# Nanobody design against a RelE/ParE family toxin

The target was a type II toxin-antitoxin system RelE/ParE family toxin from Alphaproteobacteria.

Target sequence: MNFAFTPDAQVDLLDIGETIARDNPERAATYIEELLDRTAQIAGQPNLYRQRPEWGGAVRSARFGSYLILFETSDEGVTILRYLHGRRDIGTIMSEEPE

Starting nanobody, numbered sequentially: QVQLQESGGGLVQPGGSLRLSCAASGSIFIILYSGWYRQTPGNQRELVATIFIWGSIDYADSLKGRFTISRENAENTVYLQMNSLKPEDTAIYYCKYRVFLSSGRGETYWGQGTQVTVSS

In silico complex, binder last:
């Protein structure tokens, strides 16, 4: 199985780690490790996760704590699109041009 | 499938400086953190410094101010600048990488170790 991050997903991941590290540096490391482990789990069985056609034709989502992991599937594998806090307006965010 | 190449150790007089480097190569997807540990005979490895993917750095308290960790992301290389070296800094220094491989598996890699000797 193969998976990749979009640039936006990489920035999201860094922002999550930095945010947690402000209050709890040790937890930031373990949290990011858990998040990446979940990402690898998703990439191994991506079709087990909820489709989100309202956010894109191949988009699926998985919950990890307060965050949603947004990804898409293709013949080339799984692409992690974003790591977004569930409080955010995900529909608006996903309608923007990806970077 | 990750290989670590350490360099920069050696013999130096008290008060001197050394710069260690450790380059990682292989099928790496993401480097979560990297850093340096050291070990003296009869003792456990101890943390020297760690730099995390989001940029924060954790130093052993006793070494803060004398040692500086940095990294070059384009070449997957981490550095340790060691200044004002003392005889008690004599140890084998090991780089450590915590990575996620292109296969998605999380793995820890340790360097072979490089000797740093501080003596007059």
């Amino acid at each position: 199985m193969n998976f990749a991050f979009t640039p936006d997903a990489q920035v999201d991941l860094l922002d999550i780690g930095e945010t947690i590290a402000r209050d709890n540096p040790e937890r930031a490391a373990t949290y990011i490790e858990e998040l990446l482990d979940r990402t690898a789990q998703i990439a191994g069985q991506p079709n087990l996760y909820r489709q989100r056609p309202e956010w894109g034709g191949a988009v699926r989502s998985a919950r990890f704590g307060s965050y949603l992991i947004l990804f898409e599937t293709s013949d080339e594998g799984v692409t992690i699109l974003r790591y977004l806090h569930g409080r955010r307006d995900i529909g608006t965010i996903m309608s923007e041009e990806p970077e | 499938q990750v290989q670590l190449q350490e360099s920069g150790g050696g013999l130096v007089q008290p008060g001197g400086s050394l710069r260690l480097s450790c380059a990682a190569s292989g099928s790496i997807f993401i480097i979560l953190y990297s850093g340096w540990y050291r070990q003296t005979p009869g003792n456990q490895r101890e943390l020297v410094a760690t730099i995390f993917i989001w940029g924060s750095i954790d130093y052993a308290d006793s070494l803060k101010g004398r040692f500086t960790i940095s990294r070059e992301n384009a070449e997957n290389t981490v550095y340790l600048q060691m200044n004002s070296l003392k005889p008690e800094d004599t140890a084998i220094y090991y780089c450590k990488y915590r990575v996620f491989l292109s296969s998605g598996r999380g793995e820890t890699y340790w360097g072979q170790g490089t000797q740093v000797t501080v003596s007059s």

All structures and outcomes here were computed, with each change judged from a predicted complex rather than measured.

## CDR3 and the helix around target Glu33

The first candidate put lysine in place of the binder's Arg98 and aspartate in place of Gly104. The calculation disfavored it, and the starting sequence remained the working design. Arg98 had formed a salt bridge with target Glu33, while Gly104 grazed target Phe3 and Ala40. The new complex could not be placed reliably, so neither a shortened salt-bridge partner nor a charge near nonpolar residues could be singled out.

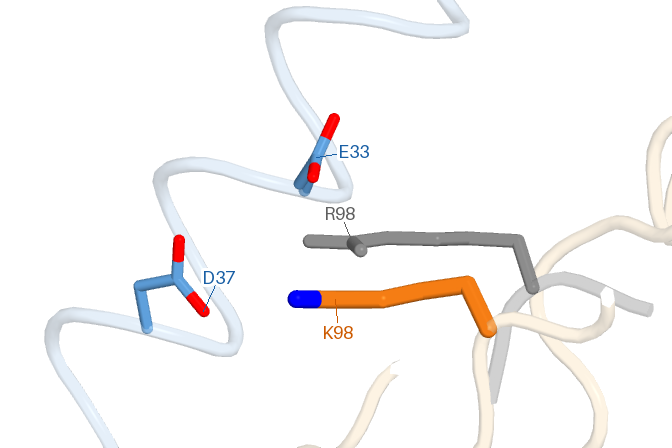
Lysine (orange) in place of Arg98 (gray), with target Glu33 and Asp37 (blue). Here and below, any dashes link polar atoms that lie close in one sampled model; the description keeps to bonds found in a majority of the models.

Next came lysine in place of Ile57 and isoleucine in place of Gly106. The modelled interaction got much stronger, and this became the working design. Position 57, in CDR2, made no lasting contact either way, but Ile106 rested against target Glu33, which glycine had not. Binder Leu32 and Phe100 gained hydrophobic partners in target Leu36, Phe3 and Phe5, although some contacts with target Ile32 and Glu33 disappeared. Better nonpolar packing was a plausible cause.

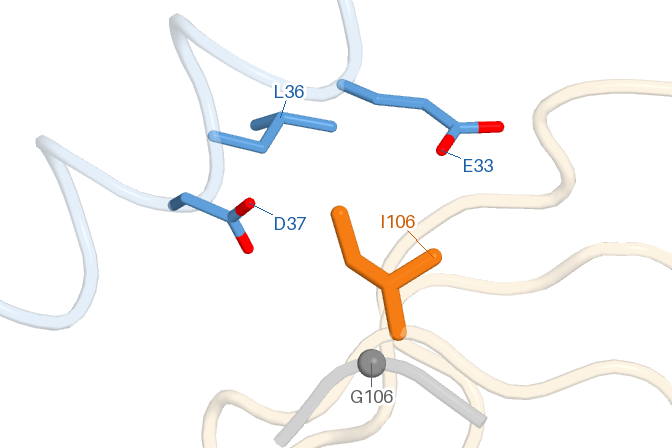
Isoleucine in place of Gly106, with target Glu33, Leu36 and Asp37.

Glycine in place of Leu101, together with phenylalanine in place of Ile106, was predicted to impair binding severely and was dropped. Position 101 had no regular partner before or after. Phe106 reached target Leu36 as well as Glu33, but binder Leu32 traded Leu36 for target Ile32, and Phe100 lost target Phe5. The ring may have displaced its neighbors, or glycine may have loosened the loop.

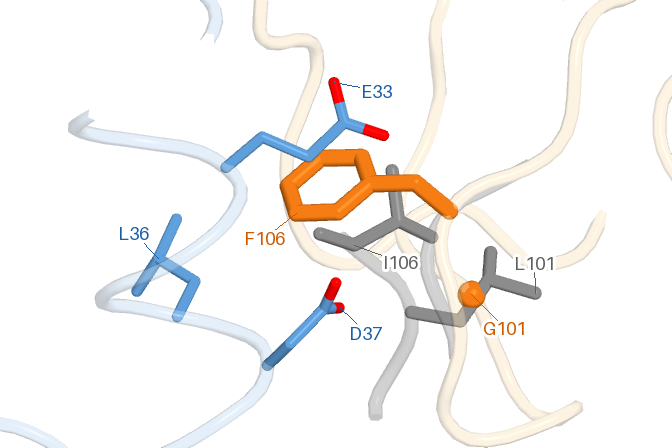
Phenylalanine in place of Ile106 and glycine in place of Leu101, with target Glu33, Leu36 and Asp37.

## CDR1 and CDR2 on the nonpolar surface

Leucine in place of the binder's Ile53 was favored by the calculation and entered the working design. Both side chains lay against target Leu14, so the contacts did not explain the gain. Leucine branches farther from the backbone and perhaps fitted this helical surface more comfortably.

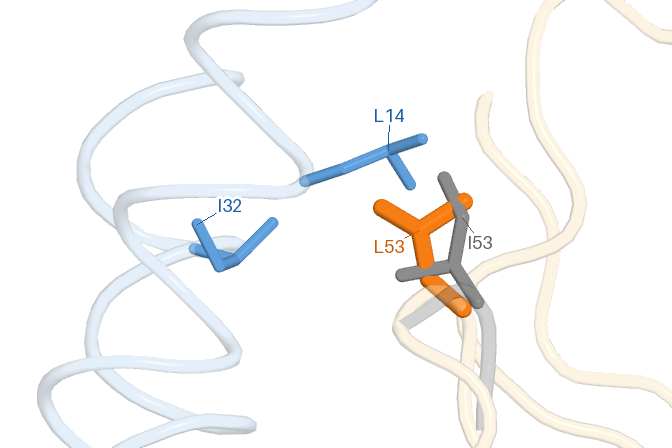
Leucine in place of Ile53, with target Leu14 and Ile32.

With arginine in place of Phe29, in CDR1, predicted binding was essentially unchanged, and the candidate was not kept. Arginine retained the ring's contacts with target Phe3 and Phe5 and added a hydrogen bond to the Phe3 backbone. An aromatic side chain seemed unnecessary beside this target strand.

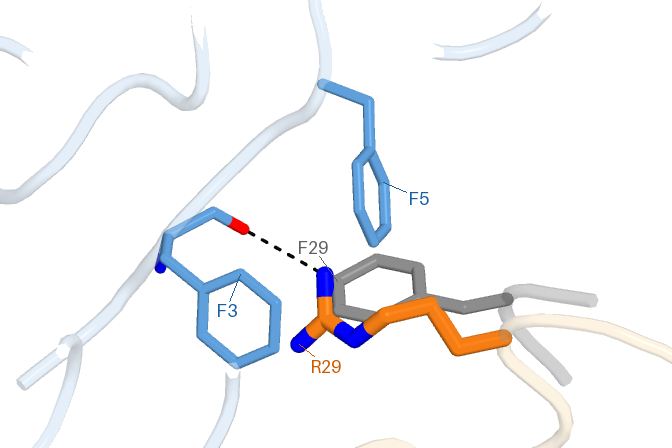
Arginine in place of Phe29, with target Phe3 and Phe5.

The following candidate carried arginine in place of Trp54 and leucine in place of Ile106. It was computed to be highly unfavorable and was discarded. The CDR2 tryptophan had covered target Gly17, Glu18, Ala21, Ala28 and Ala29, mostly small residues that leave room for a flat ring, and Ile106 had touched Glu33. No trustworthy arrangement emerged afterward, leaving each change's share uncertain.

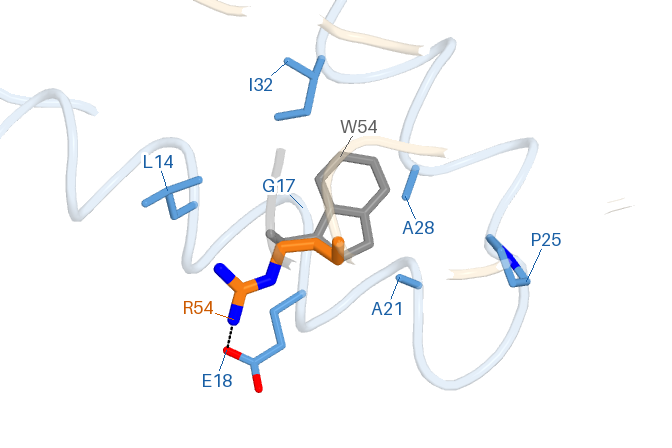
Arginine in place of Trp54, with target residues including Gly17, Glu18, Ala21 and Ala28.

Alanine in place of Phe29 and isoleucine in place of the binder's Leu32 were together predicted to stabilize the complex, and both joined the working design. Ala29 kept target Phe5 but released Phe3, and the binder's new Ile32 kept target Glu33 and Leu36 but released target Ile32. Binder Ile30 left Leu36 and, like Leu53, gained target Leu13, while Ser102 formed a backbone-to-backbone hydrogen bond with Phe3. Removing the ring may have let CDR3 approach the strand, though neither change was tested alone.

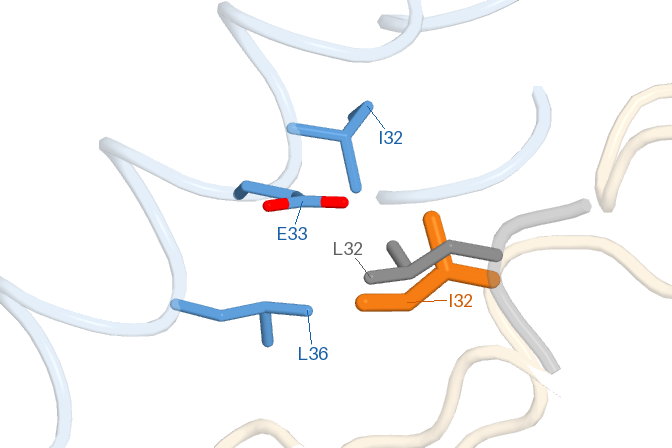
Isoleucine in place of binder Leu32, with target Ile32, Glu33 and Leu36.

Leucine in place of Ile30 made little difference to the modelled interaction, so isoleucine stayed. The side chain still met target Phe5 but exchanged Leu13 for Leu36, apparently an even trade between hydrophobic partners.

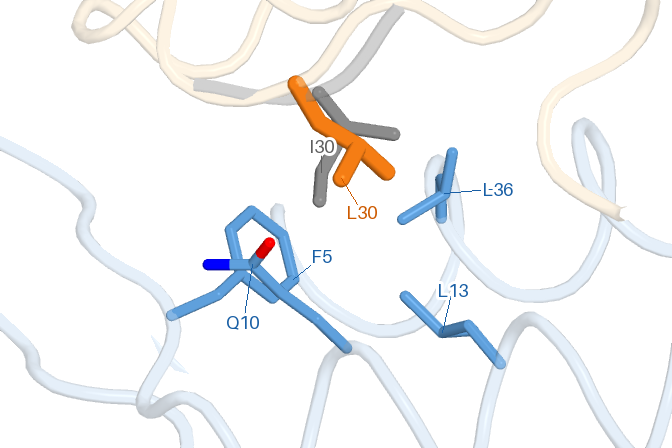
Leucine in place of Ile30, with target Phe5, Gln10, Leu13 and Leu36.

## Polar contacts and the target strand

Phenylalanine in place of Arg98, combined with valine in place of Gly104, weakened the modelled interaction and was not adopted. Phe98 still touched target Glu33 but could not form a salt bridge. Val104 gained contacts with target Phe3, Ala40 and Ala43, and Ile106 with Leu36. However, the Ser102 backbone bond vanished, binder Ile30 lost target Leu13, and binder Ile32 lost Glu33. The added packing apparently failed to repay these losses.

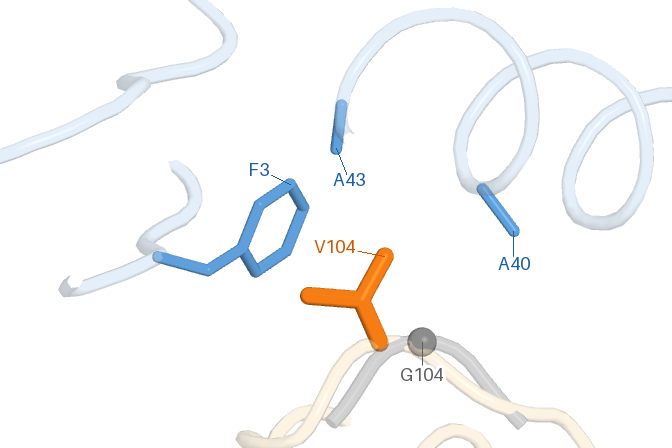
Valine in place of Gly104, with target Phe3, Ala40 and Ala43.

Another candidate had asparagine in place of both Ser102 and Ile106. The calculation was indifferent, and the working design stood. Asn102 preserved the backbone bond to target Phe3. Asn106 stayed against target Glu33 and added hydrogen bonds to its backbone and to Asp37, while binder Tyr33 gained target Ala29 and Trp54 lost target Ile32. Such hydrogen bonds replace bonds to water, which may be why they brought no net benefit.

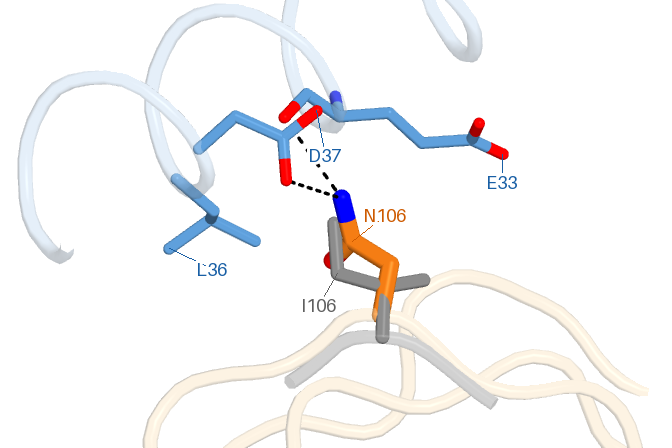
Asparagine in place of Ile106, with target Glu33, Leu36 and Asp37.

Tyrosine in place of Ile30 and isoleucine in place of Ser103 were predicted to destabilize the complex greatly, and neither was retained. Tyr30 met target Gln10 instead of Phe5 and Leu13, and position 103 lost its faint contact with target Met1 and Phe3. The ring may have been too large for the hydrophobic site, although the second change could also have contributed.

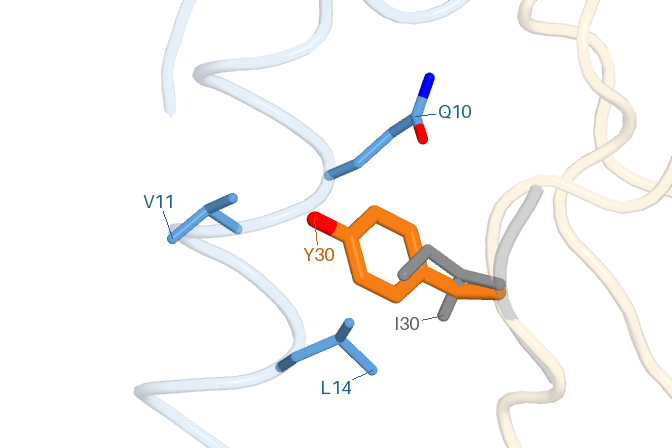
Tyrosine in place of Ile30, with the old binder overlaid on the new pose beside target Gln10, Val11 and Leu14.

Isoleucine in place of Lys57, with arginine in place of Ser102, left predicted binding about level and was set aside. Position 57 still had no consistent partner, and Arg102 kept the bond to target Phe3, as suits a backbone interaction. Since this candidate restored Ile57 without evident cost, the earlier large gain probably came from Ile106.

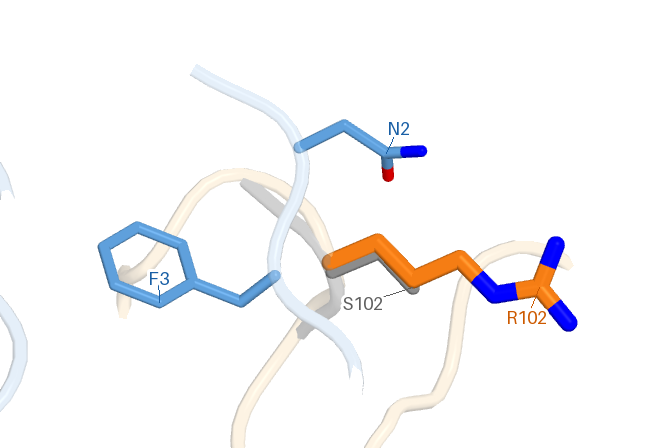
Arginine in place of Ser102, with target Asn2 and Phe3.

Tyrosine in place of Ile106, on its own, made the modelled interaction far weaker, so isoleucine remained. Tyrosine extended the contact from target Glu33 to Leu36 and Asp37 and hydrogen-bonded to both acidic residues, while binder Phe52 lost target Ala29. More contacts did not mean a better fit. As with phenylalanine here, a bulky ring may have disturbed the seating of the other loops.

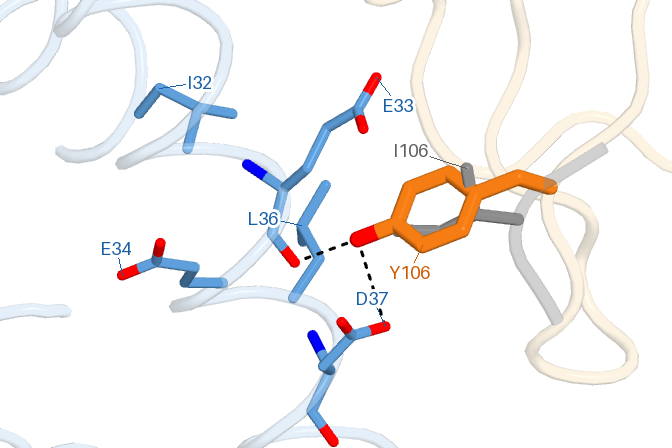
Tyrosine in place of Ile106, with target residues including Glu33, Leu36 and Asp37.

## CDR2 and the helix around target Leu14

Valine in place of Ile30 and lysine in place of Trp54 were strongly disfavored by the calculation and went no further. Val30 kept target Phe5 but lost Leu13. Tryptophan had spanned target Leu14, Gly17, Glu18, Ala21, Ala28, Ala29 and Ile32, whereas lysine only brushed Leu14 and Glu18, and the binder shifted position.

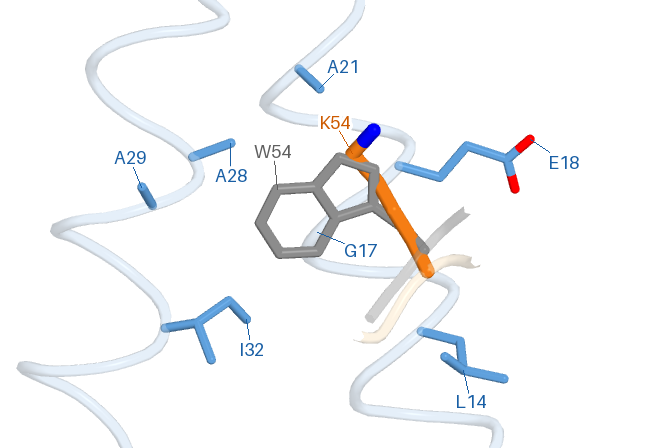
Lysine in place of Trp54, with target residues including Leu14, Gly17, Glu18 and Ala21.

Arginine in place of Trp54, this time alone, was predicted to impair binding, and tryptophan was kept. Of the ring's partners, only target Leu14 remained. Like lysine, arginine formed no salt bridge with target Glu18, suggesting that this patch needed broad nonpolar coverage more than a complementary charge.

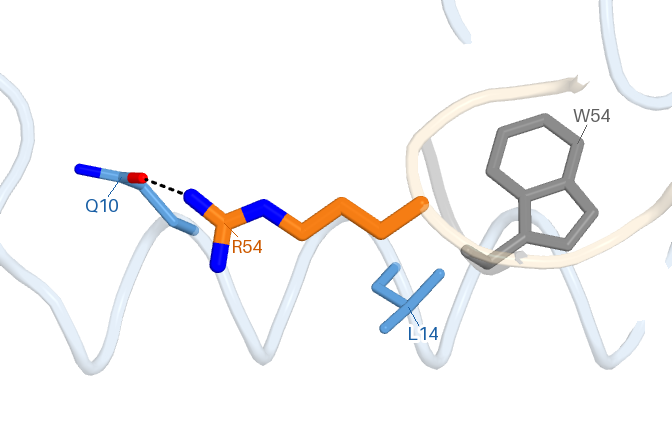
Arginine in place of Trp54, with the old binder overlaid on the new pose beside target Gln10 and Leu14.

Leucine in place of Tyr33 and tryptophan in place of Leu53 were computed to be unfavorable, leaving the working design intact. Position 33 lost its marginal contact with target Glu33. Trp53 kept target Leu13 but swapped Leu14 for Gln10, while binder Ile30 lost Leu13 and Trp54 lost target Ala21. The extra ring may have crowded its neighbors, though its effect was not isolated.

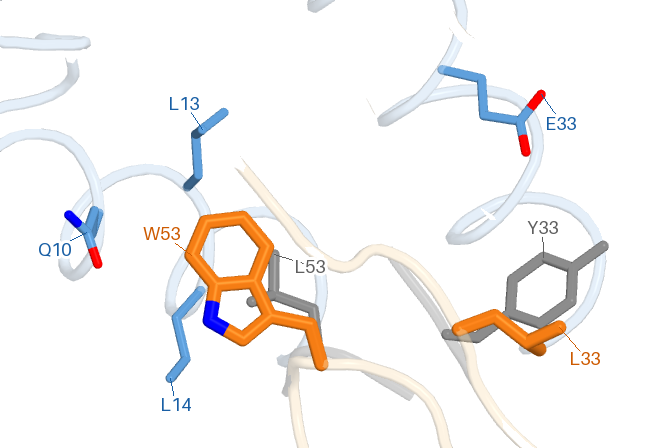
Tryptophan in place of Leu53 and leucine in place of Tyr33, with target Gln10, Leu13, Leu14 and Glu33.

## What the target wants from a binder

The best design carried Ala29, Ile32, Leu53, Lys57 and Ile106. Its interface was confidently modelled, and it was predicted to bind far better than the starting nanobody.

Final sequence: QVQLQESGGGLVQPGGSLRLSCAASGSIAIIIYSGWYRQTPGNQRELVATIFLWGSKDYADSLKGRFTISRENAENTVYLQMNSLKPEDTAIYYCKYRVFLSSGRIETYWGQGTQVTVSS

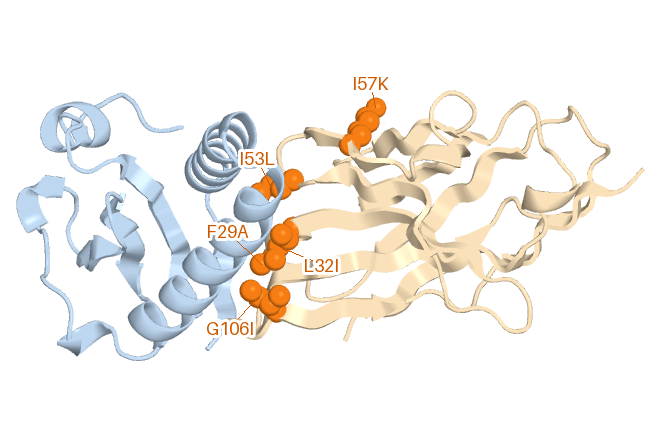
The final complex, with the target pale blue, the binder pale orange and the side chains that differ from the start as orange spheres.

The predictions favored a largely hydrophobic interface. In CDR2, they favored Trp54 across the small residues of the target helices and Leu53 against target Leu13 and Leu14, with Phe52 touching target Ala29. In CDR1, they favored a small Ala29 paired with Ile32, and accepted isoleucine or leucine at position 30 against target Phe5.

In CDR3, the preferred design had Phe100 against target Phe3, Phe5, Leu36 and Ala40, with Arg98 salt-bridged to Glu33. Position 106 suited a medium-sized side chain, either isoleucine or, about equally, asparagine. Position 102 bonded to the target strand through its backbone and tolerated varied side chains.

The predictions argued most clearly against a positively charged residue at 54 and an aromatic ring at 106. On evidence from paired changes only, they also discouraged large rings at 30 or 53 and the replacement of Arg98 or Gly104.